# Side-chain preferences of a minibinder against a UPAR/Ly6 domain-containing protein

The binder covers a largely nonpolar surface of β-strands and flanking loops on the UPAR/Ly6 domain-containing protein of *Hymenochirus boettgeri*. Valines and isoleucines line this surface, interspersed with serines, threonines and glutamines. All structures and binding effects described here are predicted by computation rather than measured.

Target sequence: MSFLLGILYVLSAFAATGYSLSCTTCSSLESTACEGPSMTCLPDNVCGSTHVIATAFGVPVINQFTMSCVPRYHCNGTGSISNSVSKIKVGVSCCHTDNCTSPIPTLPEDSIELNGIVCPSCSVVGSLSCDSTDTVQCTGDENLCVSQATEVTGNTTSRTLFLGCATRSYCDIGTISTTTSNVTVDIRITCTNGTSGTY

Starting binder sequence: NALKILLKILKKNNGFTNPIVITQIFLNFYIEEGGNLEFAASQQGAAEIMRKGKDSLSREEKRKILEKRAKKYGVDIDIDEVVDEIDDV

The predicted pose of the binder on its target:
């Protein structure tokens, strides 16, 4: 009798520790802090902050900070992609209590040191294919060639494509699909090993 | 009309639902506009207004957001035209 009660007590404790988190959901284009409503996460998710910076033609045009539920395997991910005209940097940090504030994510440093990899270079709106033969010489830890396709599907469909250089950590994001109401958002990140002269 | 297309995308995404997707969309539009800083200011201001809820903001509040973005890039934009485009979405 007491042994079975001890087993039940331990199982109840494990069930209590597996409870889903509630996380602040918000975004900002100006700061690394924001406020918003609390949302209950899926069981695998934790609270996270995502910081995205994008630069094109030498001008920072996006600086976005987001707090949300994030999959646990996204935590502490940092990475970047670049093409001949632009760069996107991403950082994710996490925390593990209800409505916690995670640290400001770390972003990767830029490098000007060529690494010998050459990739296709393309940025296009309205298509998932590129007619250009432009290339970009990769630098630093961006030693893979990336294809990032985004597709927003609903009453109308919007498509973009980015081809360039990527860090392995960015490539590891993979495919993300999110559906809310009647809108589906797909991100497909695929990478290939690049070598000198193969493009 | 790149701004009208962008506003329709922002409306469907409730402003900002995925930071990687929205970043790629903004970046690619900016590149297609040839690095036009007036467009960059307009799209960033529009995105902020849509995120906060365009029906929750007065016209003067919308103007202040766009003025701040125009000042950031040292450009002039037709603020009333941008607000009218936002309100028509």
């Amino acid at each position: 009798m007491s042994f079975l009660l001890g087993i039940l007590y331990v199982l109840s404790a494990f069930a209590a520790t597996g409870y889903s988190l509630s996380c602040t959901t918000c975004s900002s284009l100006e700061s690394t802090a924001c406020e918003g409503p609390s949302m209950t996460c899926l069981p695998d998710n934790v609270c996270g902050s995502t910081h995205v910076i994008a630069t094109a033609f030498g001008v920072p045009v996006i600086n976005q900070f987001t707090m949300s539920c994030v999959p646990r395997y996204h935590c502490n991910g940092t990475g970047s992609i670049s093409n001949s005209v632009s760069k996107i940097k991403v950082g994710v940090s996490c925390c593990h209590t209800d409505n916690c504030t995670s640290p400001i994510p770390t972003l990767p440093e830029d490098s000007i040191e060529l690494n010998g990899i050459v990739c296709p270079s393309c940025s296009v709106v309205g298509s998932l294919s590129c007619d250009s033969t432009d290339t970009v010489q990769c630098t630093g830890d961006e030693n893979l060639c990336v294809s990032q396709a985004t597709e927003v599907t609903g009453n109308t469909t919007s498509r973009t494509l980015f081809l360039g250089c990527a860090t392995r950590s960015y490539c590891d994001i993979g495919t993300i699909s999110t559906t809310t109401s009647n809108v589906t958002v797909d991100i497909r990140i695929t990478c290939t090993n690049g070598t000198s002269g193969t493009y | 009309n790149a701004l009208k297309i962008l506003l329709k995308i922002l409306k469907k995404n409730n402003g900002f639902t995925n930071p990687i997707v929205i970043t790629q969309i903004f970046l690619n539009f900016y590149i297609e506009e040839g690095g036009n800083l007036e467009f960059a200011a307009s799209q960033q201001g529009a995105a902020e207004i849509m995120r906060k809820g365009k029906d929750s903001l007065s016209r003067e509040e919308k103007r202040k957001i766009l003025e701040k973005r125009a000042k950031k890039y040292g450009v002039d934009i037709d603020i009333d035209e941008v607000v009218d485009e936002i309100d028509d979405v």

The 89-residue minibinder lays helix 2 across the strands, with helices 1, 3 and 4 adding contacts around it. Each variant is made from and compared with the template, the best design up to that point.

## 1. Position 31 in helix 2

Mutating I to H at position 31 is computed to be unfavorable. Binder I31 nestles against target A56, F57, V85 and S123, whereas H31 touches only target V125, and the binder shifts on the surface. The polar ring probably suits this mostly hydrophobic patch less well than an aliphatic side chain does.

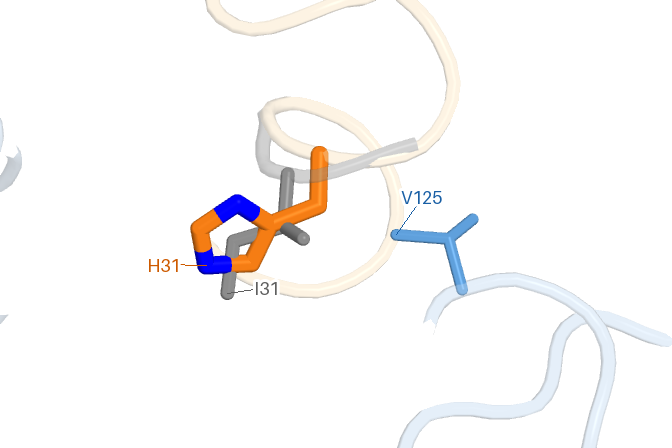
I (gray) to H (orange) at position 31 beside target V125 (blue), with the old binder laid onto the new pose. Only one of the repeated predictions is pictured each time, with dashes for its possible hydrogen bonds; only those that persist from model to model count as bonds in the text.

## 2. Position 73 in helix 4

Changing Y to D at position 73 is expected to hurt. Binder Y73 rests on target V59 and hydrogen-bonds to the backbone of target P60, while D73 makes no lasting contact. Aspartate appears to lack the reach, nonpolar surface and donor group needed here.

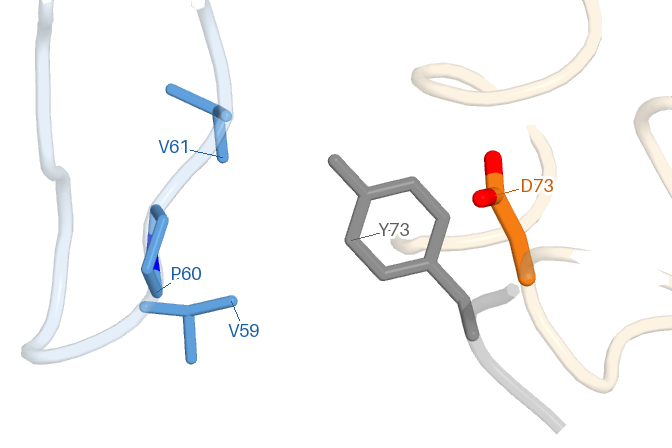
Y to D at position 73, with target V59, P60 and V61.

## 3. Position 28 in helix 2

The mutation of N to I at position 28 is computed to be unfavorable. Binder N28 touches target S123 and V125 and hydrogen-bonds to the target backbone at V124 and L161. I28 gives up those bonds and lies against target V125 and T160. Its β-branched shape may fit too poorly to repay the loss.

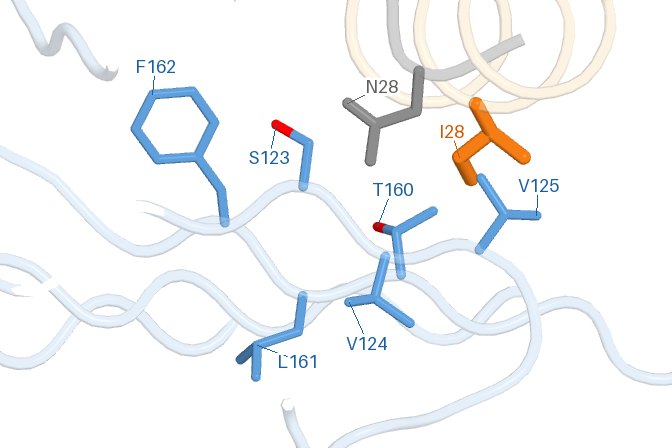
N to I at position 28, with target S123 to V125 and T160 to F162.

## 4. Position 29 in helix 2

A change of F to Y at position 29 is expected to help, and this variant becomes the template. Both rings lie on target V125, and the added hydroxyl finds no target partner, so the local contacts do not explain the gain. Elsewhere, binder K8 meets target T156 and binder I25 meets target T150 while other contacts lapse, suggesting a subtle resettling.

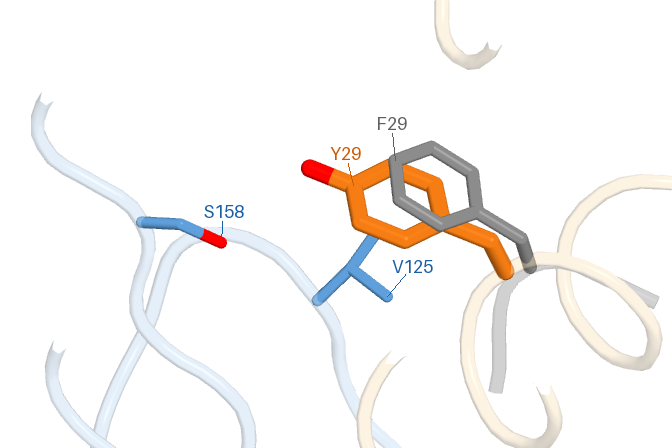
F to Y at position 29, with target V125 and S158.

## 5. Position 47 in helix 3

Mutating A to L at position 47 is computed to be favorable, and the mutation is carried forward. Binder A47 hardly reaches target L29, a loop residue, whereas L47 packs against it. The longer side chain plausibly closes a gap and buries more nonpolar surface.

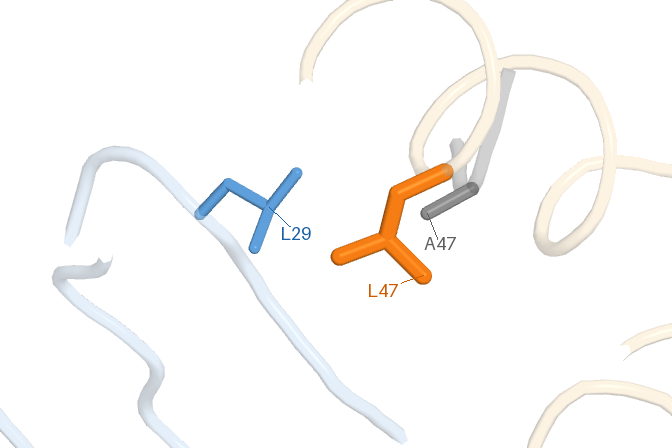
A to L at position 47, with target L29.

## 6. Position 8 in helix 1

Changing K to G at position 8 is computed to be about neutral, so the template stays. Binder K8 only grazes target T156, and G8 has no steady partner. There is apparently little to lose by removing this side chain.

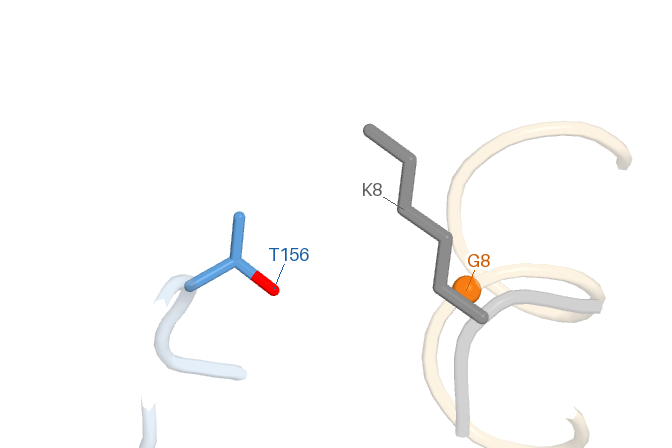
K to G at position 8, with target T156.

## 7. Positions 27, 31 and 32

Together, L to M at position 27, I to L at position 31 and E to L at position 32 are expected to hurt greatly. Binder M27 gains target T55 and V61 but leaves I88. Binder L31 retains target F57 and V85 but loses A56 and S123, and binder L32 stays on target V125. Binder Q24 also loses its packing and backbone hydrogen bond with target Q148. The new shapes may unseat helix 2 despite being hydrophobic, though no single mutation can be blamed.

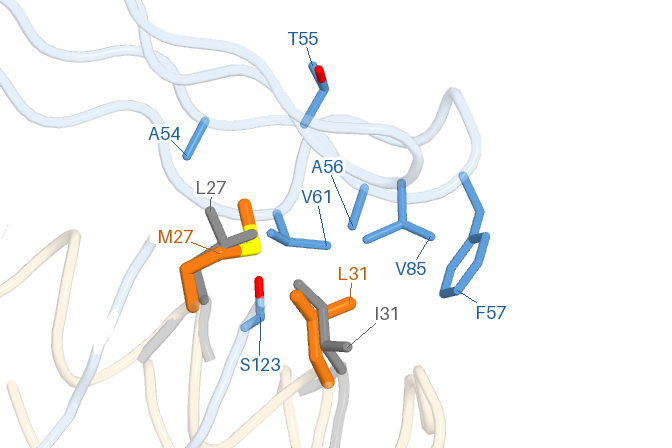
L to M at position 27 and I to L at position 31, with target A54 to F57, V61, V85 and S123.

## 8. Positions 20, 34 and 73

The variant with I to F at position 20, G to V at position 34 and Y to F at position 73 is computed to be strongly unfavorable. It cannot be placed reliably on the target, so its contacts are unknown. In the template, binder I20 fits against target V90 and I187, and binder G34, in a loop, skims target F57. Crowding at 20, loop strain at 34 and loss of the hydrogen-bonding hydroxyl at 73 are all possible causes.

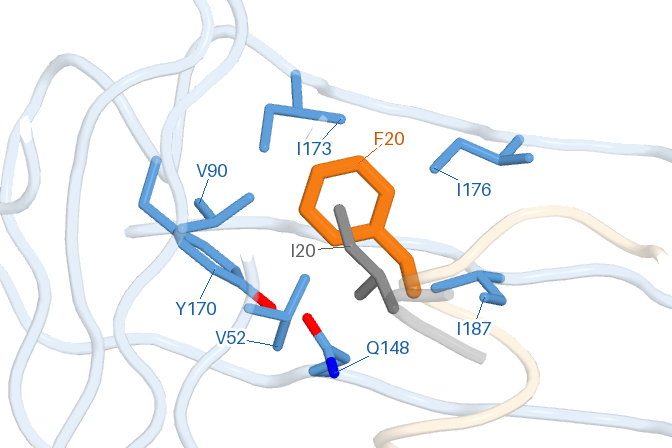
I to F at position 20, with target V52, V90, Q148, Y170, I173, I176 and I187.

## 9. Position 28 in helix 2

The mutation of N to L at position 28 is expected to help and enters the template. Binder L28 exchanges the hydrogen bonds to the backbone of target V124 and L161 for packing against target S123 and L161. Those bonds are thus dispensable in the model. Since isoleucine is unfavorable in an earlier template, shape probably matters: leucine branches farther from the backbone and reaches target L161, which isoleucine misses.

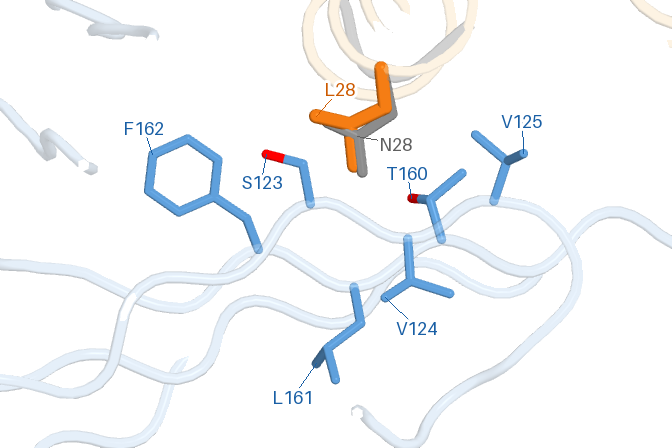
N to L at position 28, with target S123 to V125 and T160 to F162.

## 10. Position 24 in helix 2

Little change is expected from Q to N at position 24, and the template keeps glutamine. Binder Q24 hydrogen-bonds to target T160 and to both the side chain and backbone of target Q148. The shorter N24 loses the backbone bond but adds one to target T150, which may compensate within this polar patch.

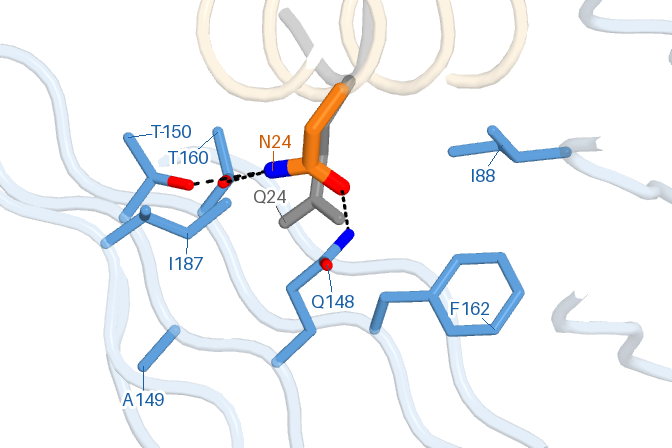
Q to N at position 24, with target residues including Q148, T150 and T160.

## 11. Positions 29, 30 and 31

Combining Y to F at position 29, Y to H at position 30 and I to T at position 31 is computed to be highly unfavorable. Binder F29 loses hold of target V125, and binder H30 keeps target A56 but not V61. Binder T31 leaves the patch around target F57 and V85 for V125. Thinner hydrophobic packing at this end of helix 2 is a likely cause, but the contributions cannot be separated.

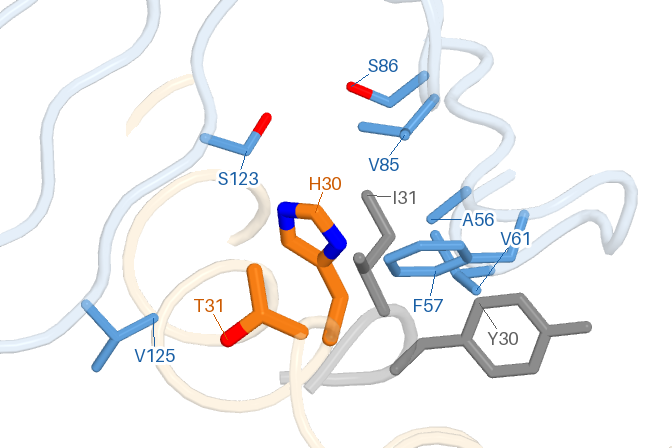
Y to H at position 30 and I to T at position 31, with target residues including A56, F57, V61, V85 and V125.

## 12. Position 44 in helix 3

Mutating Q to E at position 44 is computed to be roughly neutral and is not retained. Binder Q44 hydrogen-bonds to the backbone of target V61, while E44 merely brushes target L29 and V61. Either that bond contributes little, or new contacts of binder P19 with target V52, Q64 and T66 may offset it.

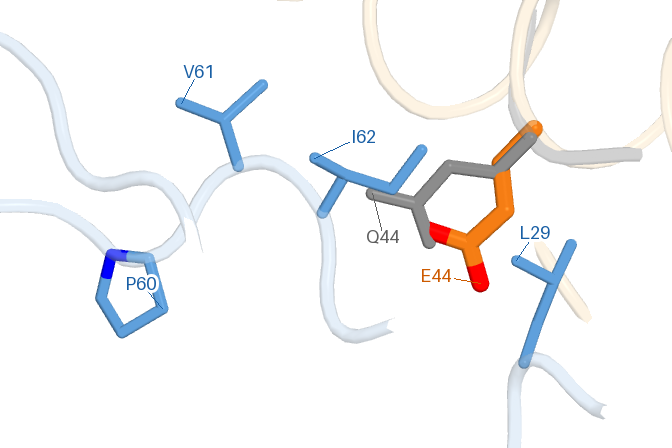
Q to E at position 44, with target L29, P60, V61 and I62.

## 13. Position 31 in helix 2

A change of I to Y at position 31 is expected to hurt severely. Binder Y31 keeps target A56 and F57, adds V125 and hydrogen-bonds to target S86, but it loses target V85 and S123. The binder shifts, and helix 1 loses contacts. The ring seems too bulky for this site, whatever its new hydrogen bond offers.

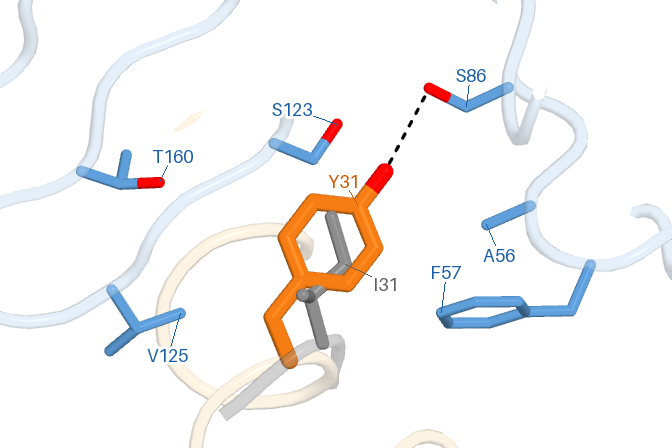
I to Y at position 31, with target residues including A56, F57, S86 and V125, and the old binder laid onto the new pose.

## 14. Position 43 in helix 3

Changing Q to M at position 43 is expected to make little difference, leaving the template as it is. Binder Q43 scarcely meets target V61, and M43 forms no persistent contact. The position probably lies too far toward the rim for added hydrophobicity to count.

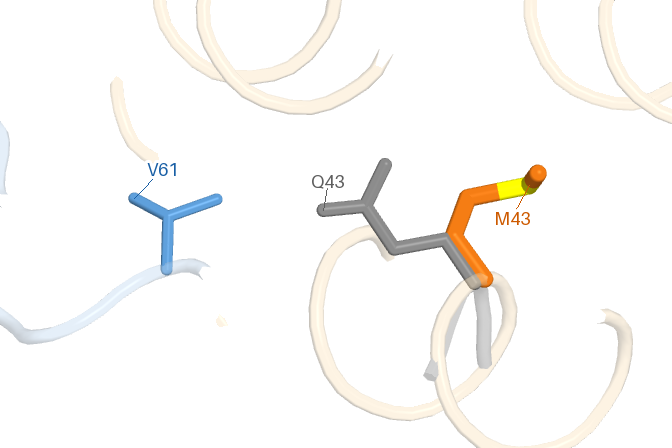
Q to M at position 43, with target V61.

## 15. Positions 12, 31 and 69

Together, K to Q at position 12, I to V at position 31 and R to Y at position 69 are computed to be favorable, and all three enter the template. Binder K12 simply leans on target N155 and V183, whereas Q12 touches target G154, T156 and V183 and hydrogen-bonds to the target backbone at N155 and T156. Binder V31 keeps target F57 and V85 but releases A56 and S123. Binder Y69 gives up the salt bridge to target E30 and most contact with target L29. The new loop hydrogen bonds could outweigh these losses, but no variant isolates them.

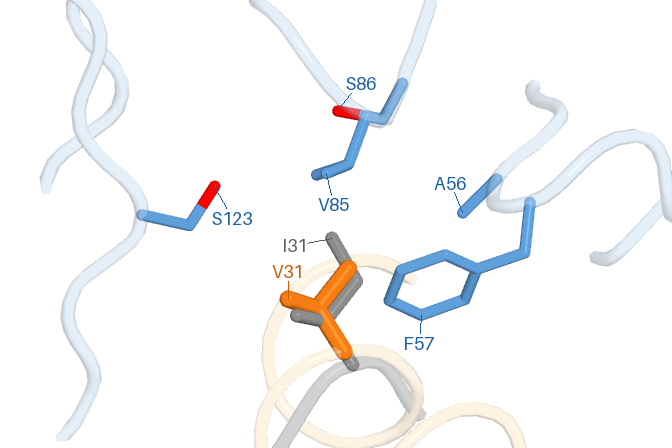
I to V at position 31, with target A56, F57, V85, S86 and S123.

## 16. Position 8 in helix 1

The mutation of K to R at position 8 is computed to be essentially neutral and is not carried forward. Both long, positively charged side chains lie against target T156, consistent with a tolerant position at the edge of the interface.

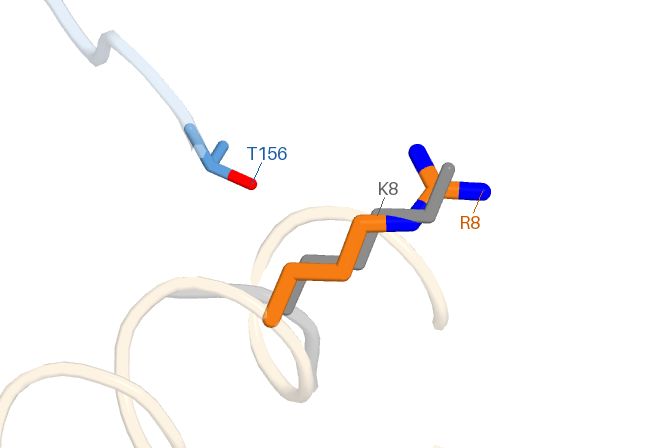
K to R at position 8, with target T156.

## 17. Positions 8, 29 and 30

The variant with K to E at position 8, Y to W at position 29 and Y to T at position 30 is expected to hurt greatly. No dependable model of the complex emerges, so new contacts cannot explain the result. In the template, binder K8 touches target T156, binder Y29 covers target V125, and binder Y30 spans target A56, V59 and V61. Threonine may be too small for that span, though the larger tryptophan or the charge reversal could also contribute.

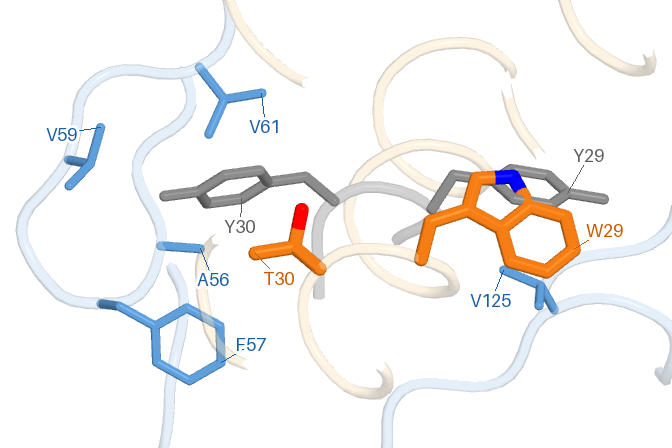
Y to T at position 30 and Y to W at position 29, with target A56, F57, V59, V61 and V125, and the variant laid onto the template's pose.

## 18. Positions 13, 24 and 30

Combining N to L at position 13, Q to H at position 24 and Y to K at position 30 is computed to be strongly unfavorable. Binder L13 makes only glancing contact where N13 rests on target V183. Binder H24 still hydrogen-bonds to target T160 and the Q148 backbone, and adds a bond to target T150. Binder K30 keeps target V61 but loses A56 and V59. Loss of the aromatic ring at 30 is a plausible cause, although it is not tested alone.

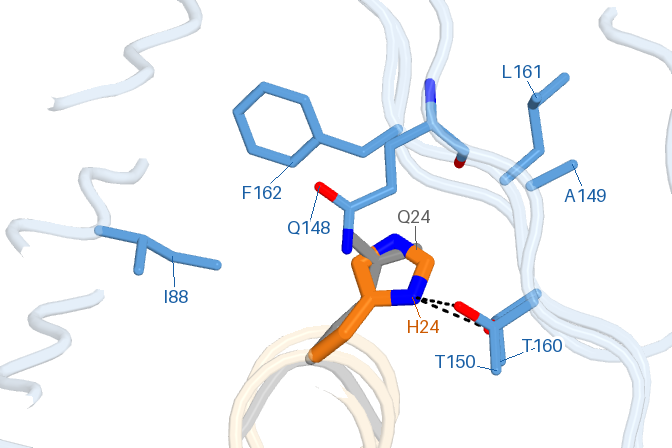
Q to H at position 24, with target I88, Q148 to T150 and T160 to F162.

## The resulting design and what the target favors

The best design is variant 15, predicted to be far better than the start, with a confidently modelled interface. It differs from the start in carrying Q12, L28, Y29, V31, L47 and Y69.

Final binder sequence: NALKILLKILKQNNGFTNPIVITQIFLLYYVEEGGNLEFAASQQGALEIMRKGKDSLSREEKRKILEKYAKKYGVDIDIDEVVDEIDDV

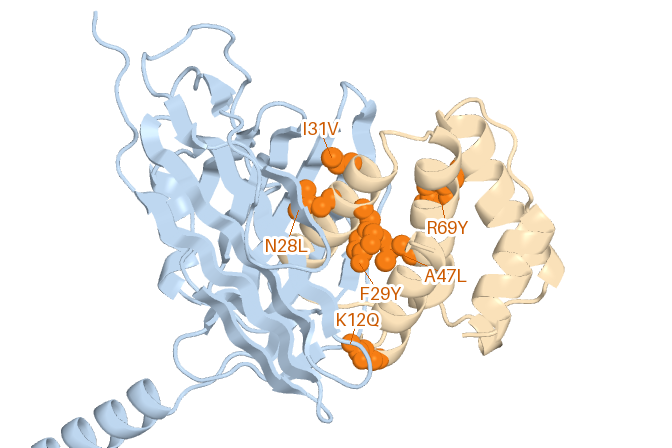
The final complex, with the target in pale blue, the binder in pale orange and side chains that differ from the start as orange spheres.

The predictions favor an interface carried by a closely fitted, mostly hydrophobic helix 2. Binder P19, I20, V21, T23, F26 and L27 cover the target strands, although none is varied alone. Position 24 accepts either amide side chain for hydrogen bonding around target Q148 and T160. Position 28 favors leucine over asparagine or isoleucine, and position 29 favors tyrosine over phenylalanine. Position 31 suits a compact aliphatic residue, isoleucine or valine, against target F57 and V85.

Around that helix, the predictions favor leucine at binder position 47 to reach target L29, and tyrosine at 73 to engage target V59 and P60. Glutamine at 12 bonds to a target loop and belongs to a favorable combination. Binder positions 8, 43 and 44 tolerate the single mutations tried.

The predictions disfavor histidine or tyrosine at binder position 31, isoleucine at 28 and aspartate at 73. They also argue for keeping binder Y30, since every variant that replaces it is computed to be far worse, though always alongside other mutations.